The starting design is an antibody Fv against a high-potential iron-sulfur protein from Alteromonadaceae.

Target: MSHADRRKFLKMSGGALIGLTFSGVALRANAQEKVSPSDADAKALEYAEKSPVEGSTCSNCMYIDGAEGDAYRPCKAFAGRLVNSNGYCKIWVKLPG

Starting design: VH: QVQLQQSGPELVRPGASVKMSCKASGYNFTYFYMHWVKQRPGQALEWIGMIEPLTGETTLNQKFRGKATLNVDKSSNTAYMQLSSLTSEDSAVYYCARLLPPLHYWGQGTTLTVSS VL: DIQMTQSPASLSASVGETVTITCRASENKRILLTWYQQKQGKSPQLLVYNANNLAEGVPSRFSGSGSGTQFSLKINSLQPEDFGGYFCQHDDYDYITFGGGTKLEVK

Numbering runs sequentially along each chain. All structures and binding outcomes here come from computational prediction rather than measurement.

Heavy-chain CDR-H3 rests on the target's Tyr63, Ala77, Lys90, Ile91 and the Asp41 to Leu45 stretch. CDR-H1 reaches target Glu33, Asp41, Lys76 and Arg81, while CDR-H2 forms salt bridges with Arg7 and Lys11. The light-chain loops cover the target's Met62, Tyr63 and Val93. Each mutant is built on the best design so far, called the baseline, and compared with it.

## Mutant 1

Heavy-chain Glu52 to Phe and Pro102 to Tyr together reduce predicted binding. In the baseline, Glu52 pairs with target Lys11 and Pro102 lies against target Lys90. Losing a charge or loosening CDR-H3 could matter, but the mutant has no reliable pose to inspect.

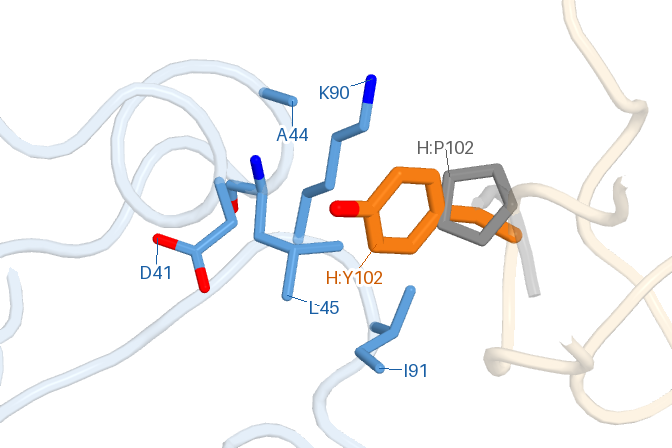
Heavy-chain Pro102 to Tyr, overlaid on the earlier pose near target Lys90 and Ile91, with the old side chain gray, the new orange and target residues blue. Dashes in these pictures mark polar contacts in a single prediction; the discussion ignores those that don't recur across predictions.

## Mutant 2

With heavy-chain Pro101 to Glu and light-chain Asn53 to Arg, the mutant is far inferior by the score. Pro101 only grazes target Leu45 and Ile91, and Asn53 has no stable partner. The proline may shape its loop, though the uncertain pose leaves the cause open.

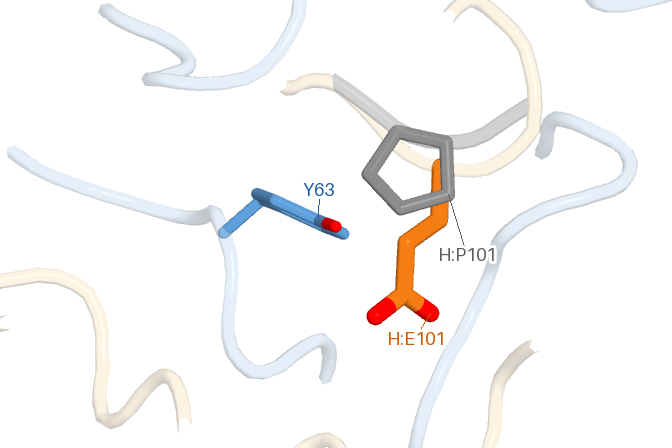
Heavy-chain Pro101 to Glu, with target Tyr63.

## Mutant 3

Heavy-chain Tyr31 to Asp and light-chain Arg30 to Tyr sharply reduce predicted binding. Tyr31 hydrogen-bonds to target Glu33, so an aspartate there may be repelled. Arg30 lies against target Met62, Leu95 and Pro96. Neither replacement can be placed with confidence.

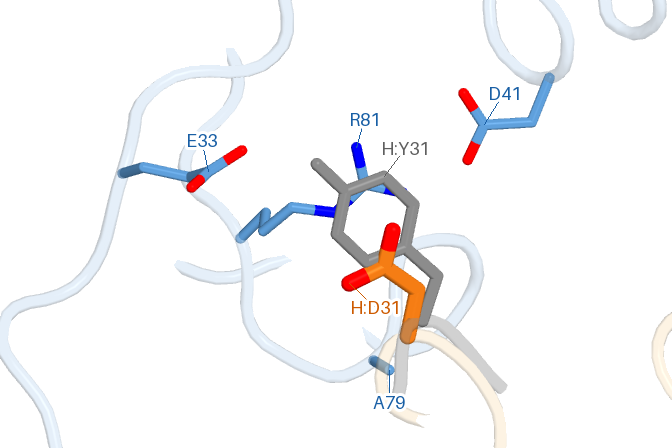
Heavy-chain Tyr31 to Asp, overlaid on the earlier pose near target Glu33, Asp41 and Arg81.

## Mutant 4

Heavy-chain Glu57 to Trp leaves predicted binding essentially unchanged. Salt bridges to target Arg7 and Lys11 give way to packing on target Arg28, which heavy-chain Glu52 also engages as the pose shifts. The original bridges seem replaceable, but the baseline stays.

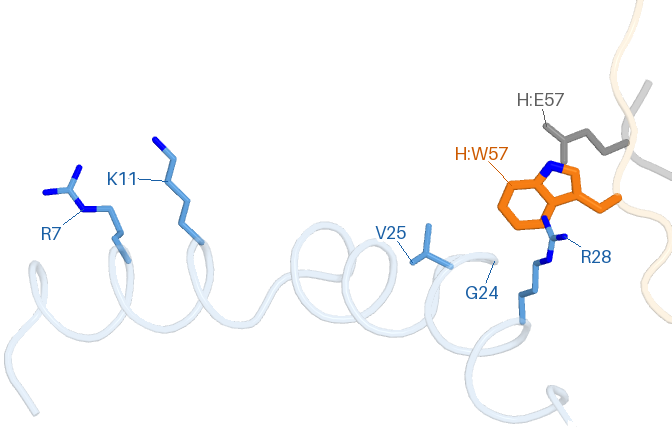
Heavy-chain Glu57 to Trp, with target Arg7, Lys11 and Arg28.

## Mutant 5

Light-chain Tyr93 to Leu improves the modelled interface. The tyrosine touches target Ala4 and hydrogen-bonds to Asp65 and, through backbone, Lys76. Leucine gives up those bonds and nestles against target Met62, Tyr63 and Lys76. A compact hydrophobic side chain apparently suits this largely nonpolar spot, and the mutant becomes the baseline.

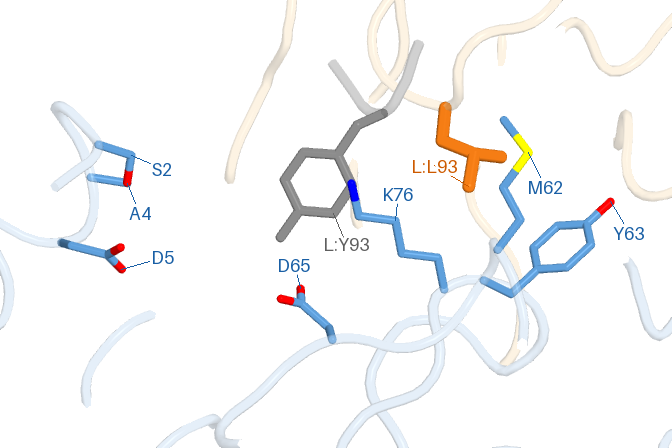
Light-chain Tyr93 to Leu, with target Met62, Tyr63, Asp65 and Lys76.

## Mutant 6

Heavy-chain Tyr31 to Arg plus Leu54 to Arg is superior by the score. Arg31 trades a hydrogen bond to target Glu33 for salt bridges to Asp39 and Asp41, despite the like charge of target Arg81 nearby. Position 54, without a stable contact in the baseline, now pairs with target Glu33. The pose shifts, costing some CDR-H3 packing but giving light-chain Leu93 a backbone hydrogen bond to target Lys76. Charge complementarity plausibly explains the shared gain, and both edits carry forward.

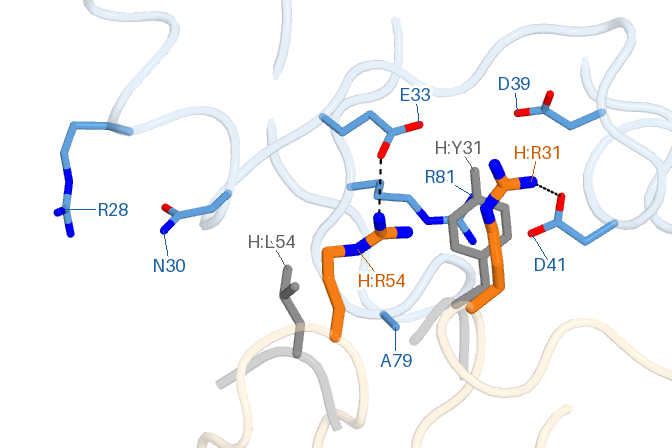
Heavy-chain Tyr31 to Arg and Leu54 to Arg, with target Glu33, Asp39, Asp41 and Arg81.

## Mutant 7

After light-chain Leu32 to Arg, the modelled interface deteriorates badly. Leucine covers target Met62, Tyr63 and Val93. Arginine hydrogen-bonds to target Tyr63 and the Ile91 backbone but keeps only the Tyr63 packing. New polar bonds are probably poor payment for putting a charge on a hydrophobic patch.

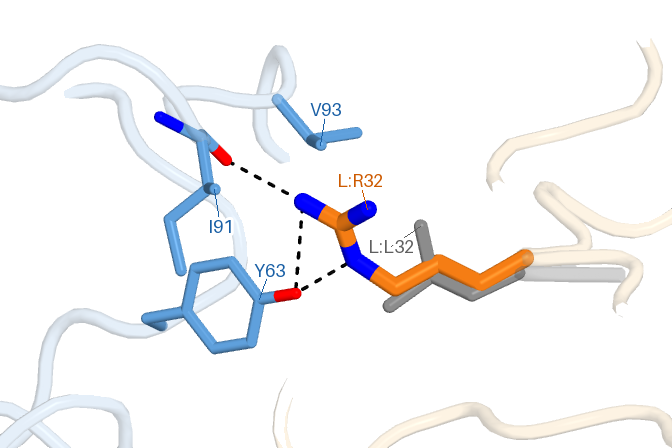
Light-chain Leu32 to Arg, with the old binder overlaid on the new pose near target Tyr63, Ile91 and Val93.

## Mutant 8

Predicted binding falls steeply with heavy-chain Leu100 to Tyr and light-chain Asn50 to His. Position 100 still touches target Ala77. His50 keeps the hydrogen bond to target Tyr63 and the Val93 contact, adding packing on Tyr63 and Ile91. The contacts do not explain the loss.

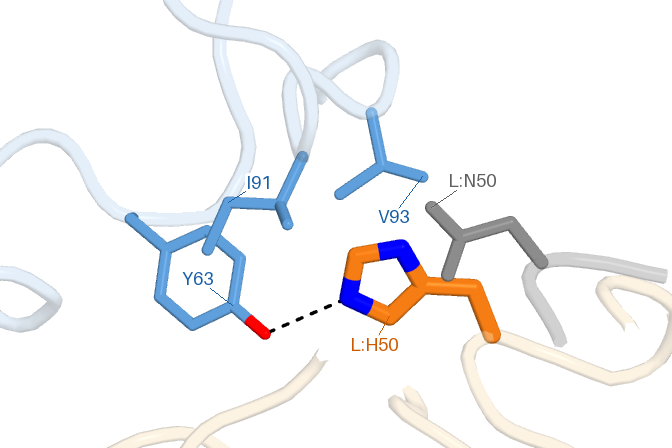
Light-chain Asn50 to His, with target Tyr63, Ile91 and Val93.

## Mutant 9

Heavy-chain Phe32 to Tyr is about level with the baseline by the score. Either ring rests on target Asp41, and the added hydroxyl finds no partner. The edit is not kept at this point.

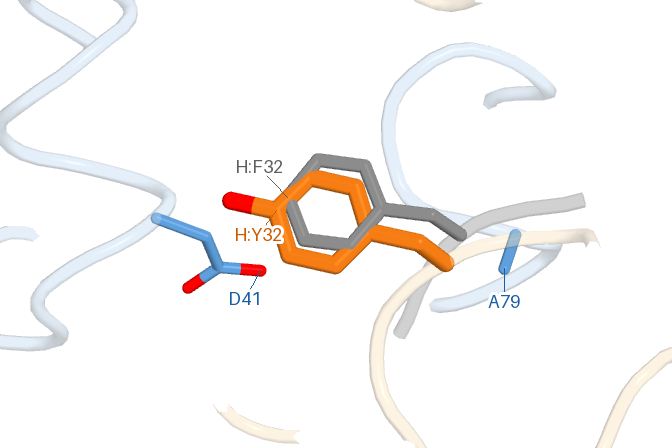
Heavy-chain Phe32 to Tyr, with target Asp41 and Ala79.

## Mutant 10

Combining heavy-chain Phe32 to Leu with Arg54 to Tyr greatly reduces predicted binding. Leu32 only brushes target Asp41, and Tyr54 exchanges the salt bridge with target Glu33 for packing on Asn30. Heavy-chain Arg31 also loses its bridge to target Asp41. Both edits may loosen the hold on the acidic patch.

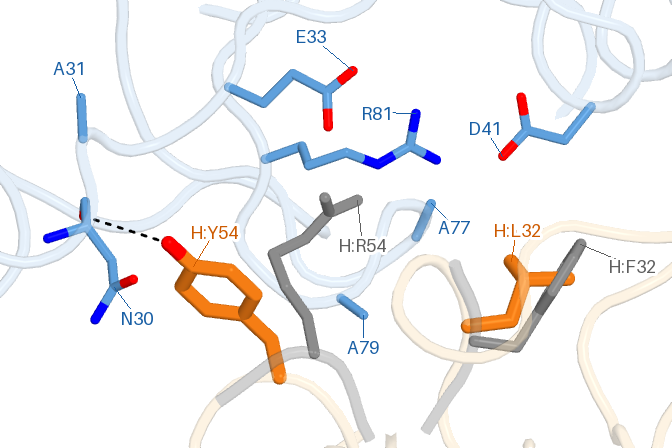
Heavy-chain Phe32 to Leu and Arg54 to Tyr, with target Asn30, Glu33 and Asp41.

## Mutant 11

Light-chain Arg30 to Gly with Leu93 to Phe is much inferior by the score. Arg30 now hydrogen-bonds to the backbone of target Met62 and Ile64, which glycine has no side chain to reach. Phe93 spreads onto target Ala77 and Ile91 but lacks leucine's backbone bond to Lys76, and the pose moves. Either edit could be responsible.

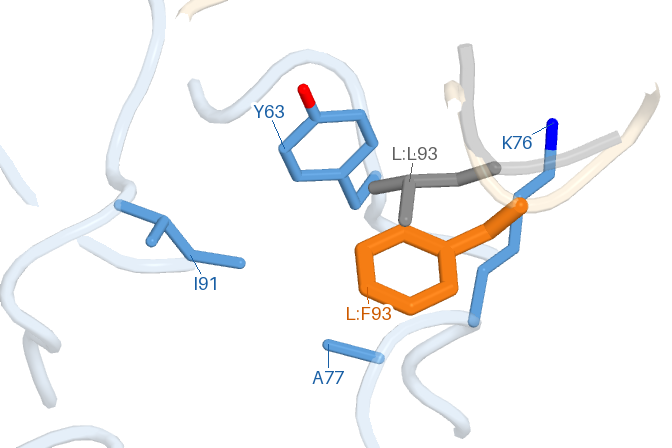
Light-chain Leu93 to Phe, with the old binder overlaid on the new pose near target Tyr63, Lys76, Ala77 and Ile91.

## Mutant 12

Light-chain Lys29 to Glu makes no real difference to predicted binding. Although the pose shifts, neither side chain holds a target contact, which probably explains why the charge reversal is tolerated. The baseline keeps lysine.

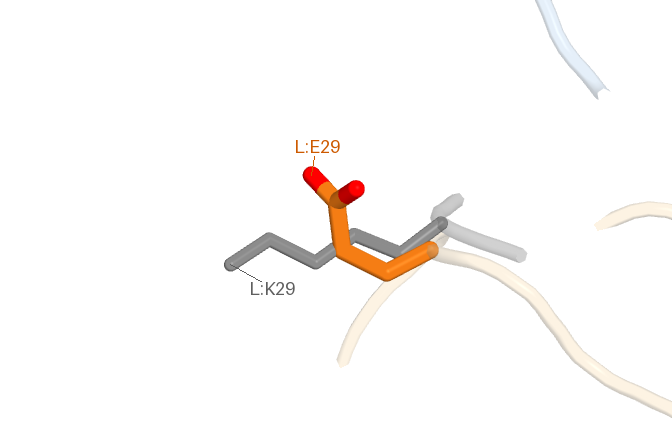
Light-chain Lys29 to Glu, with no target residue close enough to draw.

## Mutant 13

The modelled interface deteriorates severely with light-chain Asp94 to Leu. Aspartate forms a salt bridge with target Lys76, whereas leucine finds no lasting contact, and light-chain Leu93 loses its backbone bond to the same lysine. Extra heavy-chain packing does not compensate, suggesting that this charge pair anchors CDR-L3.

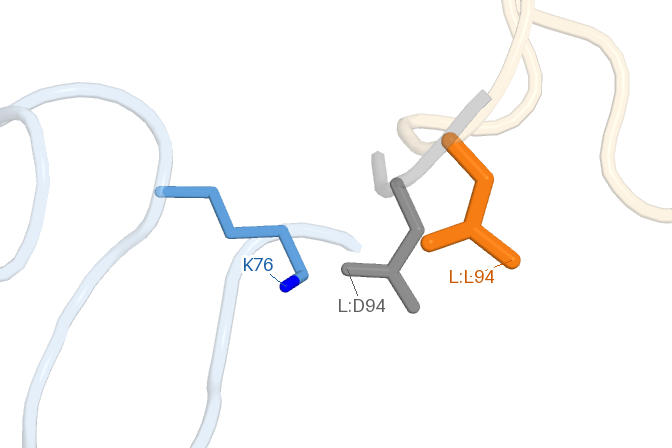
Light-chain Asp94 to Leu, with target Lys76.

## Mutant 14

Light-chain Arg30 to Ile strongly reduces predicted binding. Isoleucine touches target Met62 and Pro96 but cannot replace the hydrogen bonds to the Met62 and Ile64 backbone. The pose shifts, and heavy-chain Arg31 loses its bridge to target Asp41. This single edit suggests that arginine's long reach and hydrogen-bond donors help position the whole Fv.

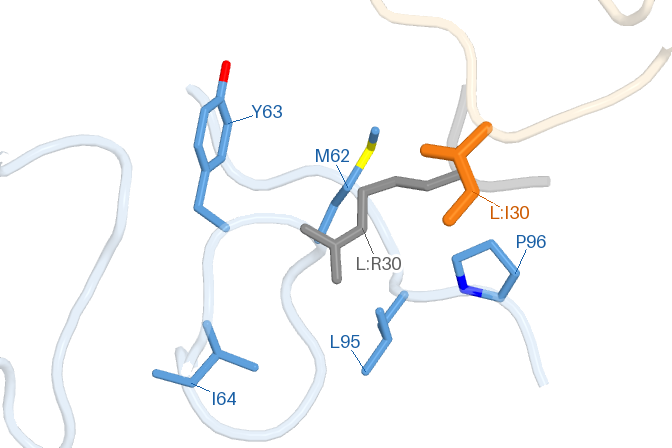
Light-chain Arg30 to Ile, with target Met62, Ile64 and Pro96.

## Mutant 15

Heavy-chain Arg31 to Tyr and Pro102 to Tyr give a mutant far inferior by the score. Tyr31 touches target Asp39 and Arg81 but forms neither salt bridge. Tyr102 leaves target Lys90 for Leu45 and Ile91. Lost charge pairing and a less constrained CDR-H3 may both contribute.

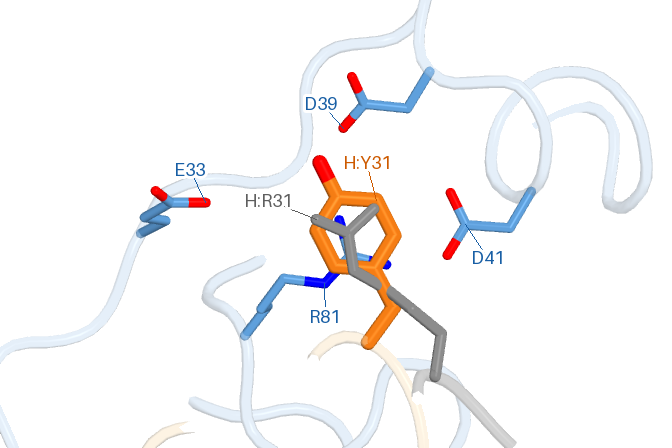
Heavy-chain Arg31 to Tyr, with target Asp39, Asp41 and Arg81.

## Mutant 16

With heavy-chain Thr55 to Ile and Pro102 to Asn, predicted binding is greatly reduced. Position 55 loses only a marginal contact with target Asn30. Asn102 moves from target Lys90 to Ile91, and light-chain bonds to target Met62 and Lys76 disappear. Every Pro102 replacement has accompanied a loss, hinting at a structural role, though none is tested alone.

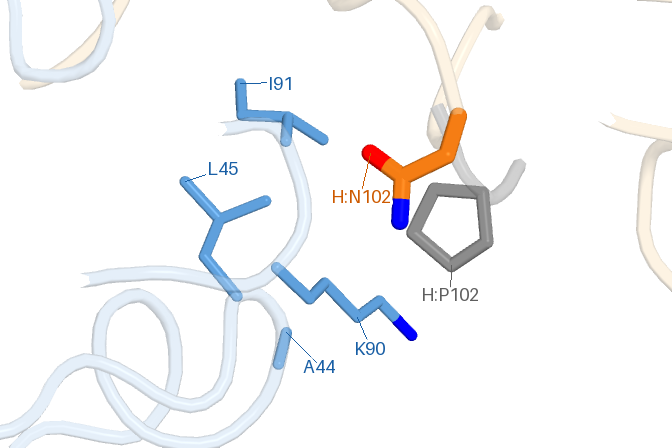
Heavy-chain Pro102 to Asn, with target Lys90 and Ile91.

## Mutant 17

The modelled interface deteriorates with heavy-chain Arg31 to Phe and Tyr33 to His. Phe31 lies against target Asp39, Asp41 and Arg81 without the salt bridges. His33 keeps target Ala79 but loses Lys76. Packing alone seems a poor substitute for charge at position 31, although the second edit may share the cost.

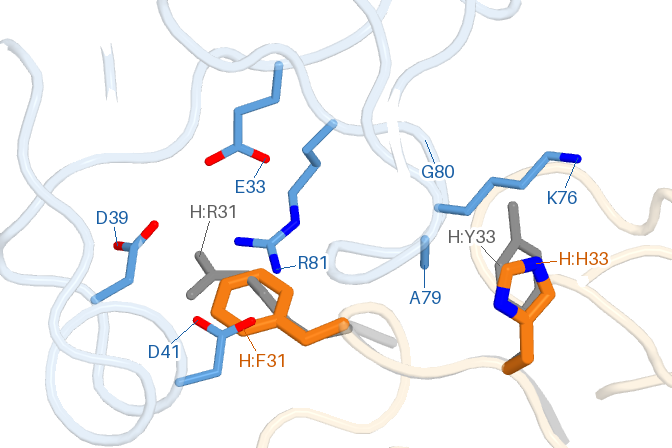
Heavy-chain Arg31 to Phe and Tyr33 to His, with target Asp39, Asp41, Lys76 and Ala79.

## Mutant 18

Heavy-chain Phe32 to Tyr with Glu52 to Asn improves predicted binding. Tyr32 rests on target Asp41 as phenylalanine does. In this baseline Glu52 no longer pairs with target Lys11 and only skims Ala79, whereas Asn52 hydrogen-bonds to the Ala79 backbone. Since Tyr32 alone is neutral, the asparagine likely drives the gain. Both edits are kept.

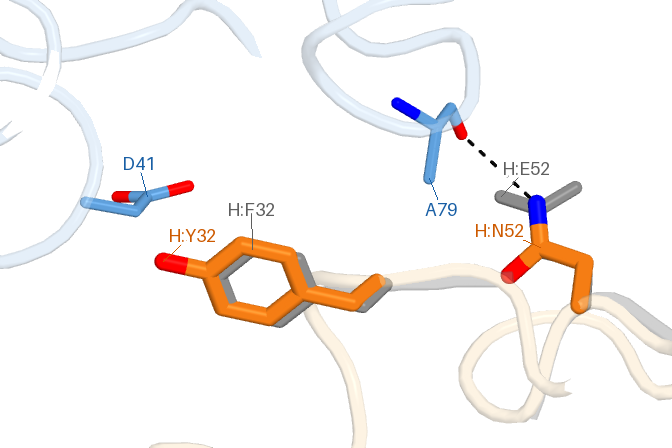
Heavy-chain Phe32 to Tyr and Glu52 to Asn, with target Asp41 and Ala79.

## The resulting design

Mutant 18 is the best overall, far superior to the start by the score and with a confidently predicted interface. It carries heavy-chain Arg31, Tyr32, Asn52 and Arg54, plus light-chain Leu93.

Final design: VH: QVQLQQSGPELVRPGASVKMSCKASGYNFTRYYMHWVKQRPGQALEWIGMINPRTGETTLNQKFRGKATLNVDKSSNTAYMQLSSLTSEDSAVYYCARLLPPLHYWGQGTTLTVSS VL: DIQMTQSPASLSASVGETVTITCRASENKRILLTWYQQKQGKSPQLLVYNANNLAEGVPSRFSGSGSGTQFSLKINSLQPEDFGGYFCQHDDLDYITFGGGTKLEVK

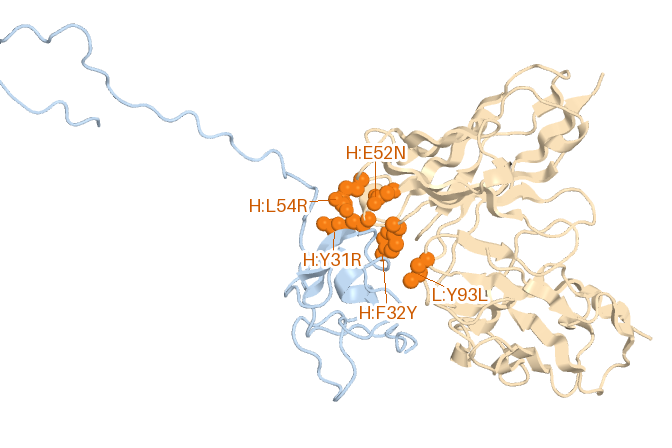
The final complex, with the target pale blue, the binder pale orange and side chains that differ from the start as orange spheres.

Around target Asp39 and Asp41, the predictions favor arginine at heavy-chain 31 and an aromatic ring at 32. Near target Ala79 they favor hydrogen-bond donors: heavy-chain Asn52 and Arg54, the latter now bonding to the Asn30 and Ala79 backbone instead of Glu33.

On the target's Met62 and Tyr63 patch, they favor leucines at light-chain 32 and 93, with light-chain Arg30 reaching the adjacent backbone. Target Lys76 is best met by an acidic partner, light-chain Asp94. Heavy-chain Tyr33, Leu100 and both CDR-H3 prolines are prudent to retain, though they are only changed alongside other edits.

The predictions argue against placing charge on the hydrophobic patch, or swapping light-chain Arg30 or Asp94 for nonpolar residues. Extra contacts alone are no guide, since several inferior mutants gain them.